User: The target is RNA polymerase sigma-70 factor (ECF subfamily), from Hyphomicrobiales.

Target sequence: MLTRTRFAERLARHQQRLYGYAVAITGDRERARDLLHDCVERAAGARKSPADDPAFRAWLFTIMRNLWIDQVRADRRHSLATETLGDARPDMPVSLETTMVNTFAVRQAFERLSHDHREVLALVDISGFSYQEAADLLSVPRGTVMSRISRAREALARLLADDEPTVVPFSRAPRKV

Starting binder: SSMEDGFDNKLAILLIPYHKKNGKKASKKIKAFLESLLEIHENDDSEEAKELKKMIREFLEELDQ

Predicted structure:
Amino acid sequence: MLTRTRFAERLARHQQRLYGYAVAITGDRERARDLLHDCVERAAGARKSPADDPAFRAWLFTIMRNLWIDQVRADRRHSLATETLGDARPDMPVSLETTMVNTFAVRQAFERLSHDHREVLALVDISGFSYQEAADLLSVPRGTVMSRISRAREALARLLADDEPTVVPFSRAPRKV
Amino acid sequence: SSMEDGFDNKLAILLIPYHKKNGKKASKKIKAFLESLLEIHENDDSEEAKELKKMIREFLEELDQ
């Protein structure tokens, strides 16, 4: 039985990877922060948490994934009732600093991947799950994870090729009224 | 450091081995991204940042050959 202090310490060790996963599945940093907050709140309210650290990590990611699936399903029900435009994420204002533009291009390429490609990269390459652990979490065969990760890496590299356009907010200069 | 920096670091760790294994030259976008990470972490002395910077520098040097 862990104290609240030990629970918080265990959570802190996984928080950066958990946030990275949230960014990957939501495609939006503000939604990722909200999802991370909701995940932490759900985990803190649970009566039990796994004692060993690999199981604890998988449990946190499962909570986050289930929260996101439920949110997507709720959004789809509202979309069917109210008809929404495509789900292209509105871009946040992007600084024109060269450093931020360069990191934006790679982040944008990642966000242009299919959902399945983003998710498998986020679990395996970003969060460090084994192929079998990712397969268990995603409820797919291990071979499906292996083929998806190979195709996802290739797709990301293709989106970053020199002749692929980068969509950057075009009118960043301030304009007077 | 920001949680968003951790995500970018993992993308670098993903991209470098992929390009080494496949023998393809890194694009200008990938080179610029990696150079930006060196700049962002210039004053970060953590062991994780040191390992990342070393990996990036070695990769960029290999590309110049």

Reply: Every structure discussed here, and every gain, loss or tie in binding, is computed rather than measured.

User: What does G6Y do in the binder's first helix?

Reply: It is predicted to strengthen binding and becomes the running best. Glycine has no side chain and makes no lasting contact. Tyrosine lies against target Q16, R17, G20 and I126 and hydrogen-bonds to the I126 backbone, so it probably fills a vacant patch. Elsewhere, binder D8 gains a salt bridge with target R29.

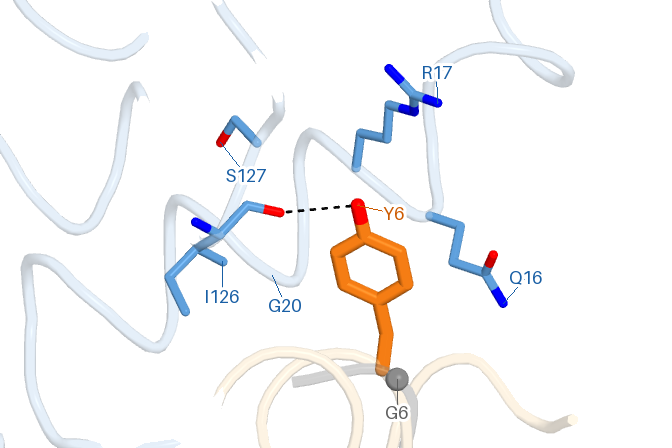
G6Y near target Q16, R17, G20 and I126, with the old side chain gray, the new one orange and target residues blue. Here and below, any dashes link polar atoms that lie close in one sampled model; some don't hold up in repeat predictions, and the text doesn't count them.

User: With Y6 in place, what about S27V in the binder's loop?

Reply: Predicted binding stays about level, so S27 is kept. Serine hydrogen-bonds to the backbone of target L160 and touches A161 and D162. Valine has no hydroxyl and loses these contacts. New ones, including a hydrogen bond from binder Y18 to the target's R153 backbone, may compensate.

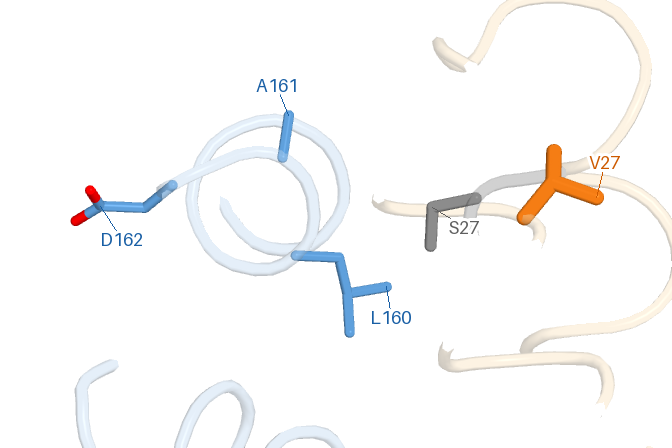
S27V beside target L160, A161 and D162.

User: And F7Y, back in the first helix?

Reply: This change is predicted to weaken binding, and F7 stays. Phenylalanine nestles among target V23, A24, F110 and I126, while tyrosine meets R107 in place of F110. The added hydroxyl may be poorly accommodated among these nonpolar residues.

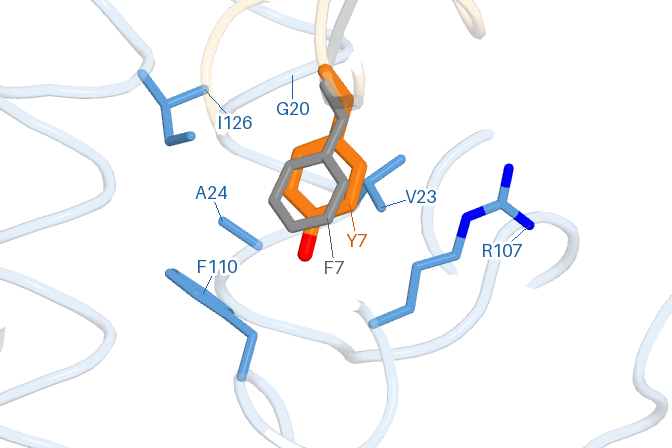
F7Y among target V23, A24, R107, F110 and I126.

User: How does F33N fare in the second helix?

Reply: It is predicted to weaken binding greatly and is discarded. F33 rests on target T103 and V106. With asparagine, the binder cannot be placed reliably, so there are no new contacts to interpret. A small polar amide is presumably a poor substitute for the ring's nonpolar surface.

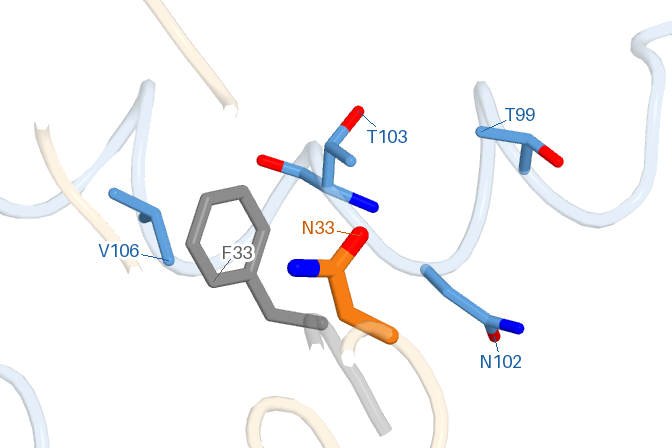
F33N near target T103 and V106.

User: What happens with Y6T?

Reply: Threonine is predicted to weaken binding, so Y6 remains. The contacts with target Q16, R17, G20 and I126 disappear, including the hydrogen bond, and binder D8 loses its bridge to target R29. Like glycine, threonine seems too short to reach this patch.

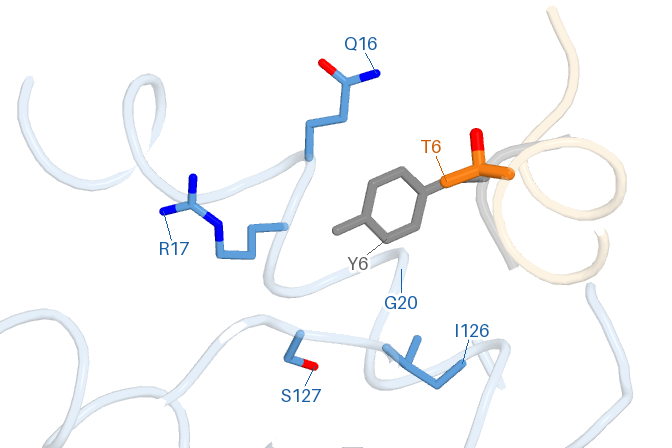
Y6T facing target Q16, R17, G20 and I126.

User: Suppose I30T and F33M are made together in the second helix.

Reply: The pair is predicted to weaken binding sharply, and neither is kept. Binder I30 leans on target L160, which the smaller, more polar threonine only grazes. M33 retains the phenylalanine's contacts with target T103 and V106 and adds N102, though a flexible chain may fit less snugly than a ring. Either change could be responsible.

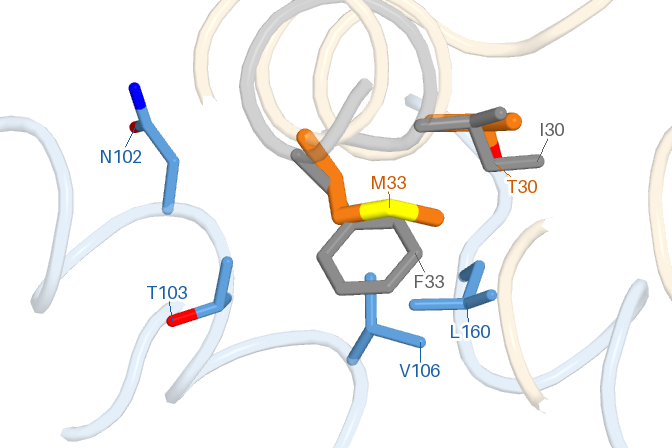
I30T and F33M with target N102, T103, V106 and L160.

User: What about L14V in the first helix with I40L in the second?

Reply: Together they are predicted to weaken binding substantially, leaving the running best as it is. Binder L14 spans target D125 and R153, whereas the shorter valine reaches only D125. Neither residue at binder position 40 holds a consistent contact. Lost reach and valine's poorer fit in helices are plausible causes, but I40L cannot be excluded.

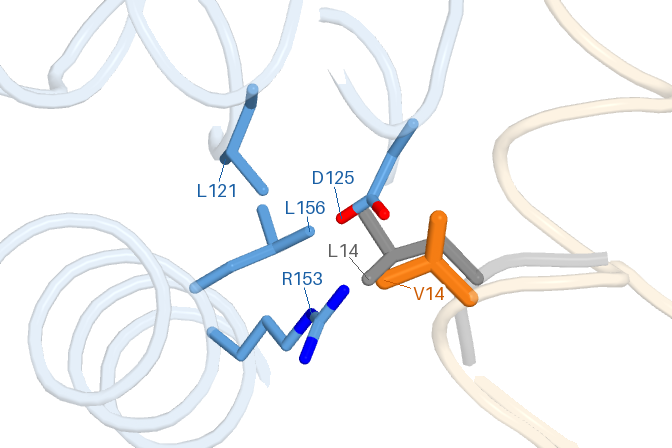
L14V near target D125 and R153.

User: And L14M with K28R, at the start of the second helix?

Reply: Binding is predicted to be essentially unchanged, so neither is adopted. Methionine, long and unbranched, preserves leucine's contacts with target D125 and R153. Binder R28 keeps lysine's backbone hydrogen bond to target D162 and adds a salt bridge to it. Meanwhile, binder L15 loses target L156, which may offset any gain.

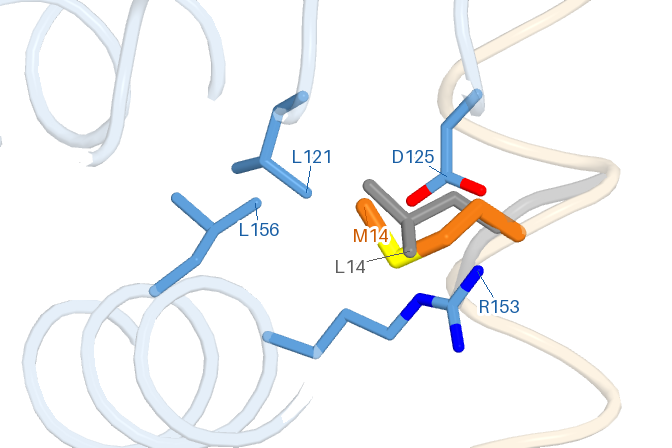
L14M alongside target D125 and R153.

User: What comes of A32Q with F33W?

Reply: This variant is predicted to weaken binding and is set aside. Glutamine adds a hydrogen bond to target N102, which alanine merely touches. Tryptophan keeps target V106 but loses T103, and binder K29 slips off target L160. The larger ring may sit awkwardly, although the two effects cannot be separated.

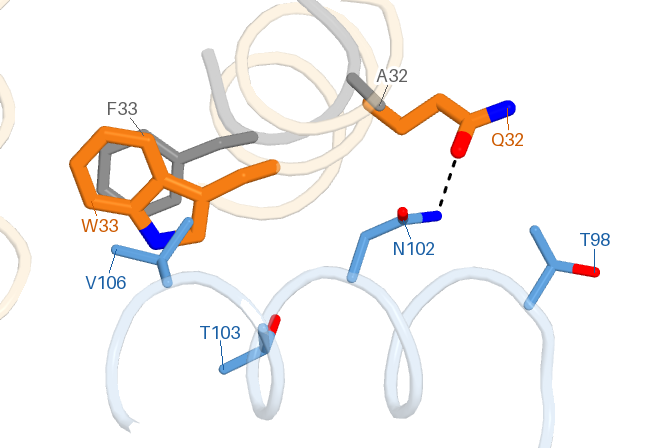
A32Q and F33W near target N102, T103 and V106.

User: How about L11F in the first helix, together with A32S?

Reply: They are predicted to weaken binding considerably, and both are dropped. Binder L11 touches target F110, and phenylalanine reaches V106 and R107 as well. Serine, like alanine, touches target N102. However, binder E4, Y6 and F7 lose packing against target Y19, G20 and A24, respectively. The bulkier ring may displace the first helix, though A32S could contribute.

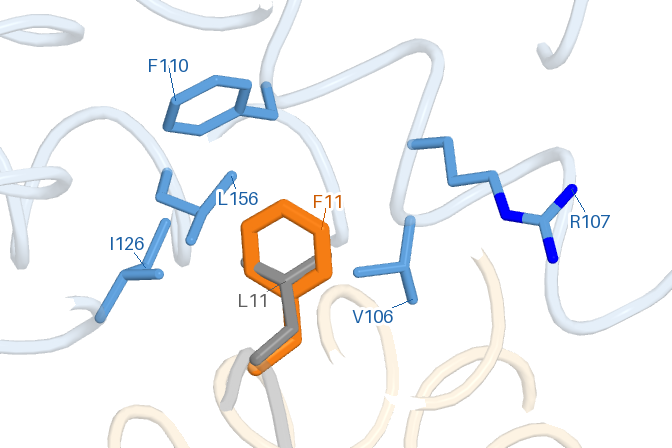
L11F beside target V106, R107 and F110.

User: What do K10R and L11I do?

Reply: They are predicted to strengthen binding, and both join Y6 in the running best. Arginine retains lysine's contact with target I126 and adds a hydrogen bond to the D125 backbone. Isoleucine keeps target F110 and also meets V106 and I126, suggesting that its branching suits this hollow without adding bulk. Binder D8 and I40 gain contacts with target T103 and T99, respectively. Neither change appears alone, so the credit belongs to the pair.

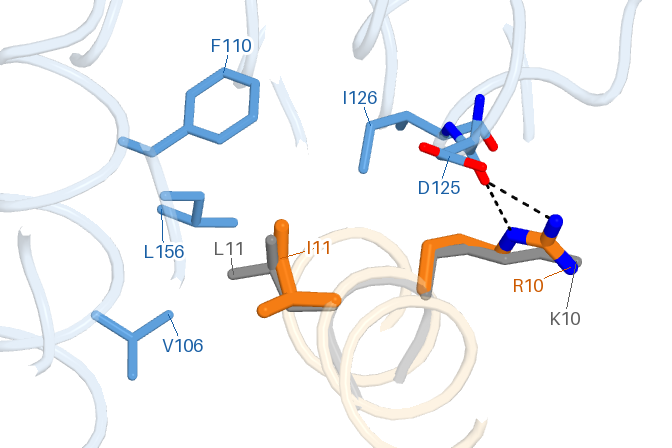
K10R and L11I with target V106, F110, D125 and I126.

User: On that new background, what about K29L in the second helix?

Reply: The predicted effect on binding is neutral, and K29 stays. Lysine lies along target L160 and hydrogen-bonds to the E164 backbone. Leucine gives up that bond but keeps L160 and adds A105, apparently an even trade of polar for nonpolar contact.

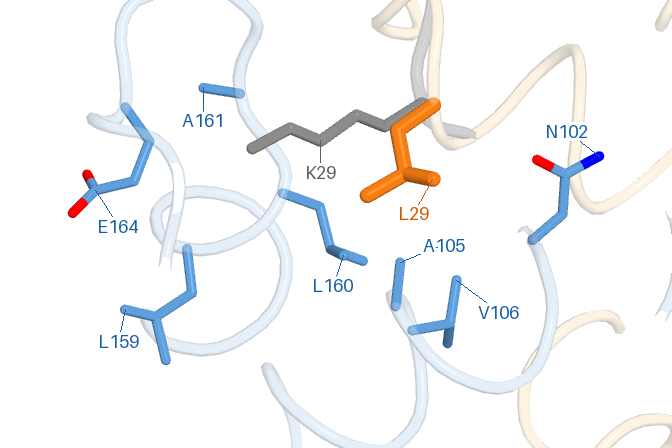
K29L near target A105, L160 and E164.

User: And D5Y with D8E in the first helix?

Reply: Predicted binding hardly moves, so both aspartates remain. Tyrosine settles against target R29, which binder D5 only brushes. Glutamate preserves the negative charge, the salt bridges to target R29 and R107, and the T103 contact. Binder Y6 loses its hold on target I126, perhaps cancelling any benefit.

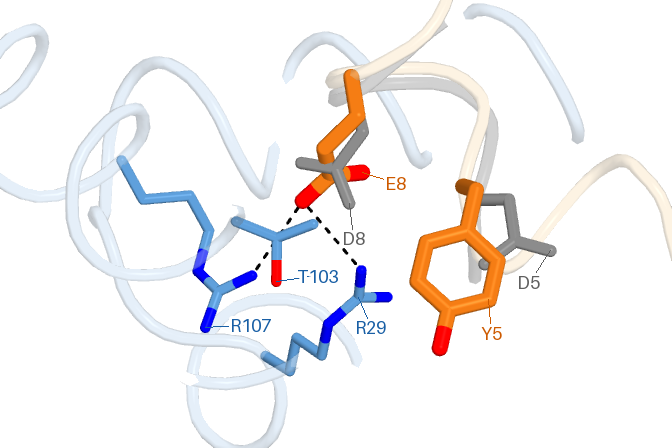
D5Y and D8E by target R29, T103 and R107.

User: What does E39T do in the second helix?

Reply: It is predicted to leave binding much the same and is not carried forward. Glutamate and threonine both touch target T99, suggesting that this contact needs neither charge nor a long side chain.

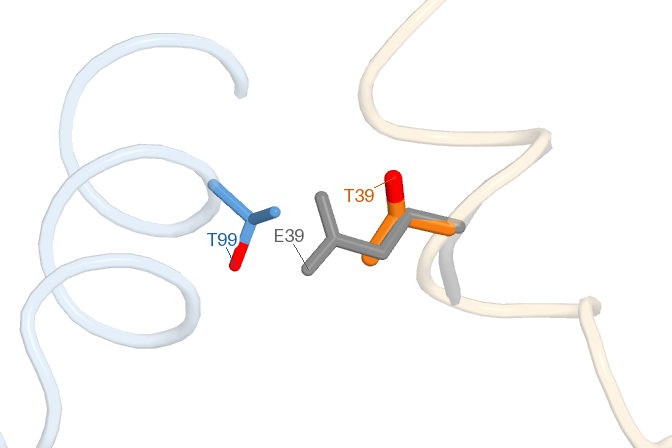
E39T next to target T99.

User: What about K29N with A32E?

Reply: This combination is predicted to weaken binding severely and is discarded. Asparagine only skims target N102, L160, D163 and E164, losing lysine's firm L160 contact and its hydrogen bond. Glutamate hydrogen-bonds to target N102, as alanine's backbone does already. Binder K28 loses its hydrogen bond to target D162, while binder S36 and E39 lose target T99. Since leucine also lacks lysine's hydrogen bond, lost nonpolar contact is the likelier problem at position 29, but the new charge at 32 may matter too.

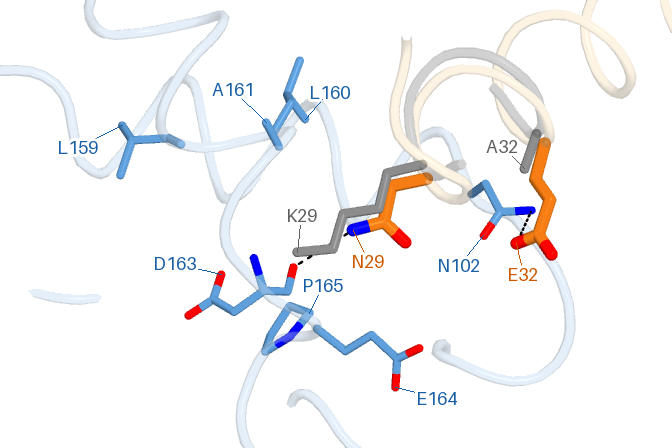
K29N and A32E near target N102, L160, D163 and E164.

User: Which design is best overall?

Reply: The one carrying G6Y, K10R and L11I. Together they are predicted to strengthen binding greatly over the start, and the interface is modelled with confidence.

Final binder: SSMEDYFDNRIAILLIPYHKKNGKKASKKIKAFLESLLEIHENDDSEEAKELKKMIREFLEELDQ

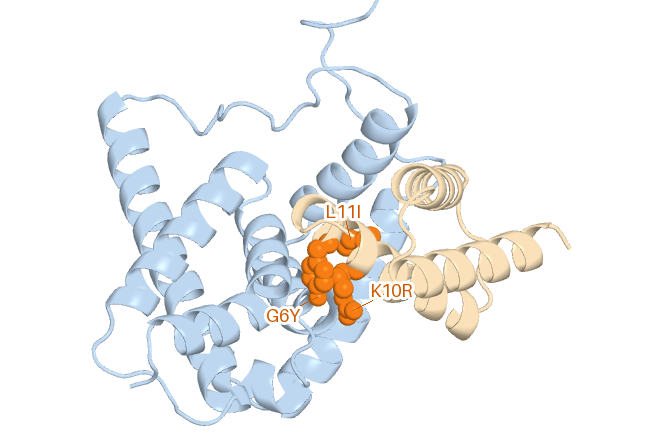
The final complex, with the target pale blue, the binder pale orange and side chains that differ from the start as orange spheres.

User: What does this target want from a binder?

Reply: The predictions favor closely fitted nonpolar side chains, edged by polar contacts. On the binder's first helix, that means tyrosine at 6 reaching target Q16, R17, G20 and I126, and phenylalanine at 7 against target V23, A24 and F110. They favor R10 and I11 together, engaging target D125, I126, V106 and F110. Leucine or methionine at binder position 14 spans target D125 and R153, and an acid at 8 pairs with target R29 and R107.

On the second helix, they favor F33 over target T103 and V106, with I30 and either lysine or leucine at 29 covering target L160. Binder positions 27 and 39 look more tolerant.

The clearest things to avoid are a short side chain at binder position 6, tyrosine at 7 and asparagine at 33. Paired changes also caution, less certainly, against extra bulk at 11 or 33, valine at 14 and small polar residues at 29 or 30. An added contact is no guarantee of stronger predicted binding, especially when others are lost along the way.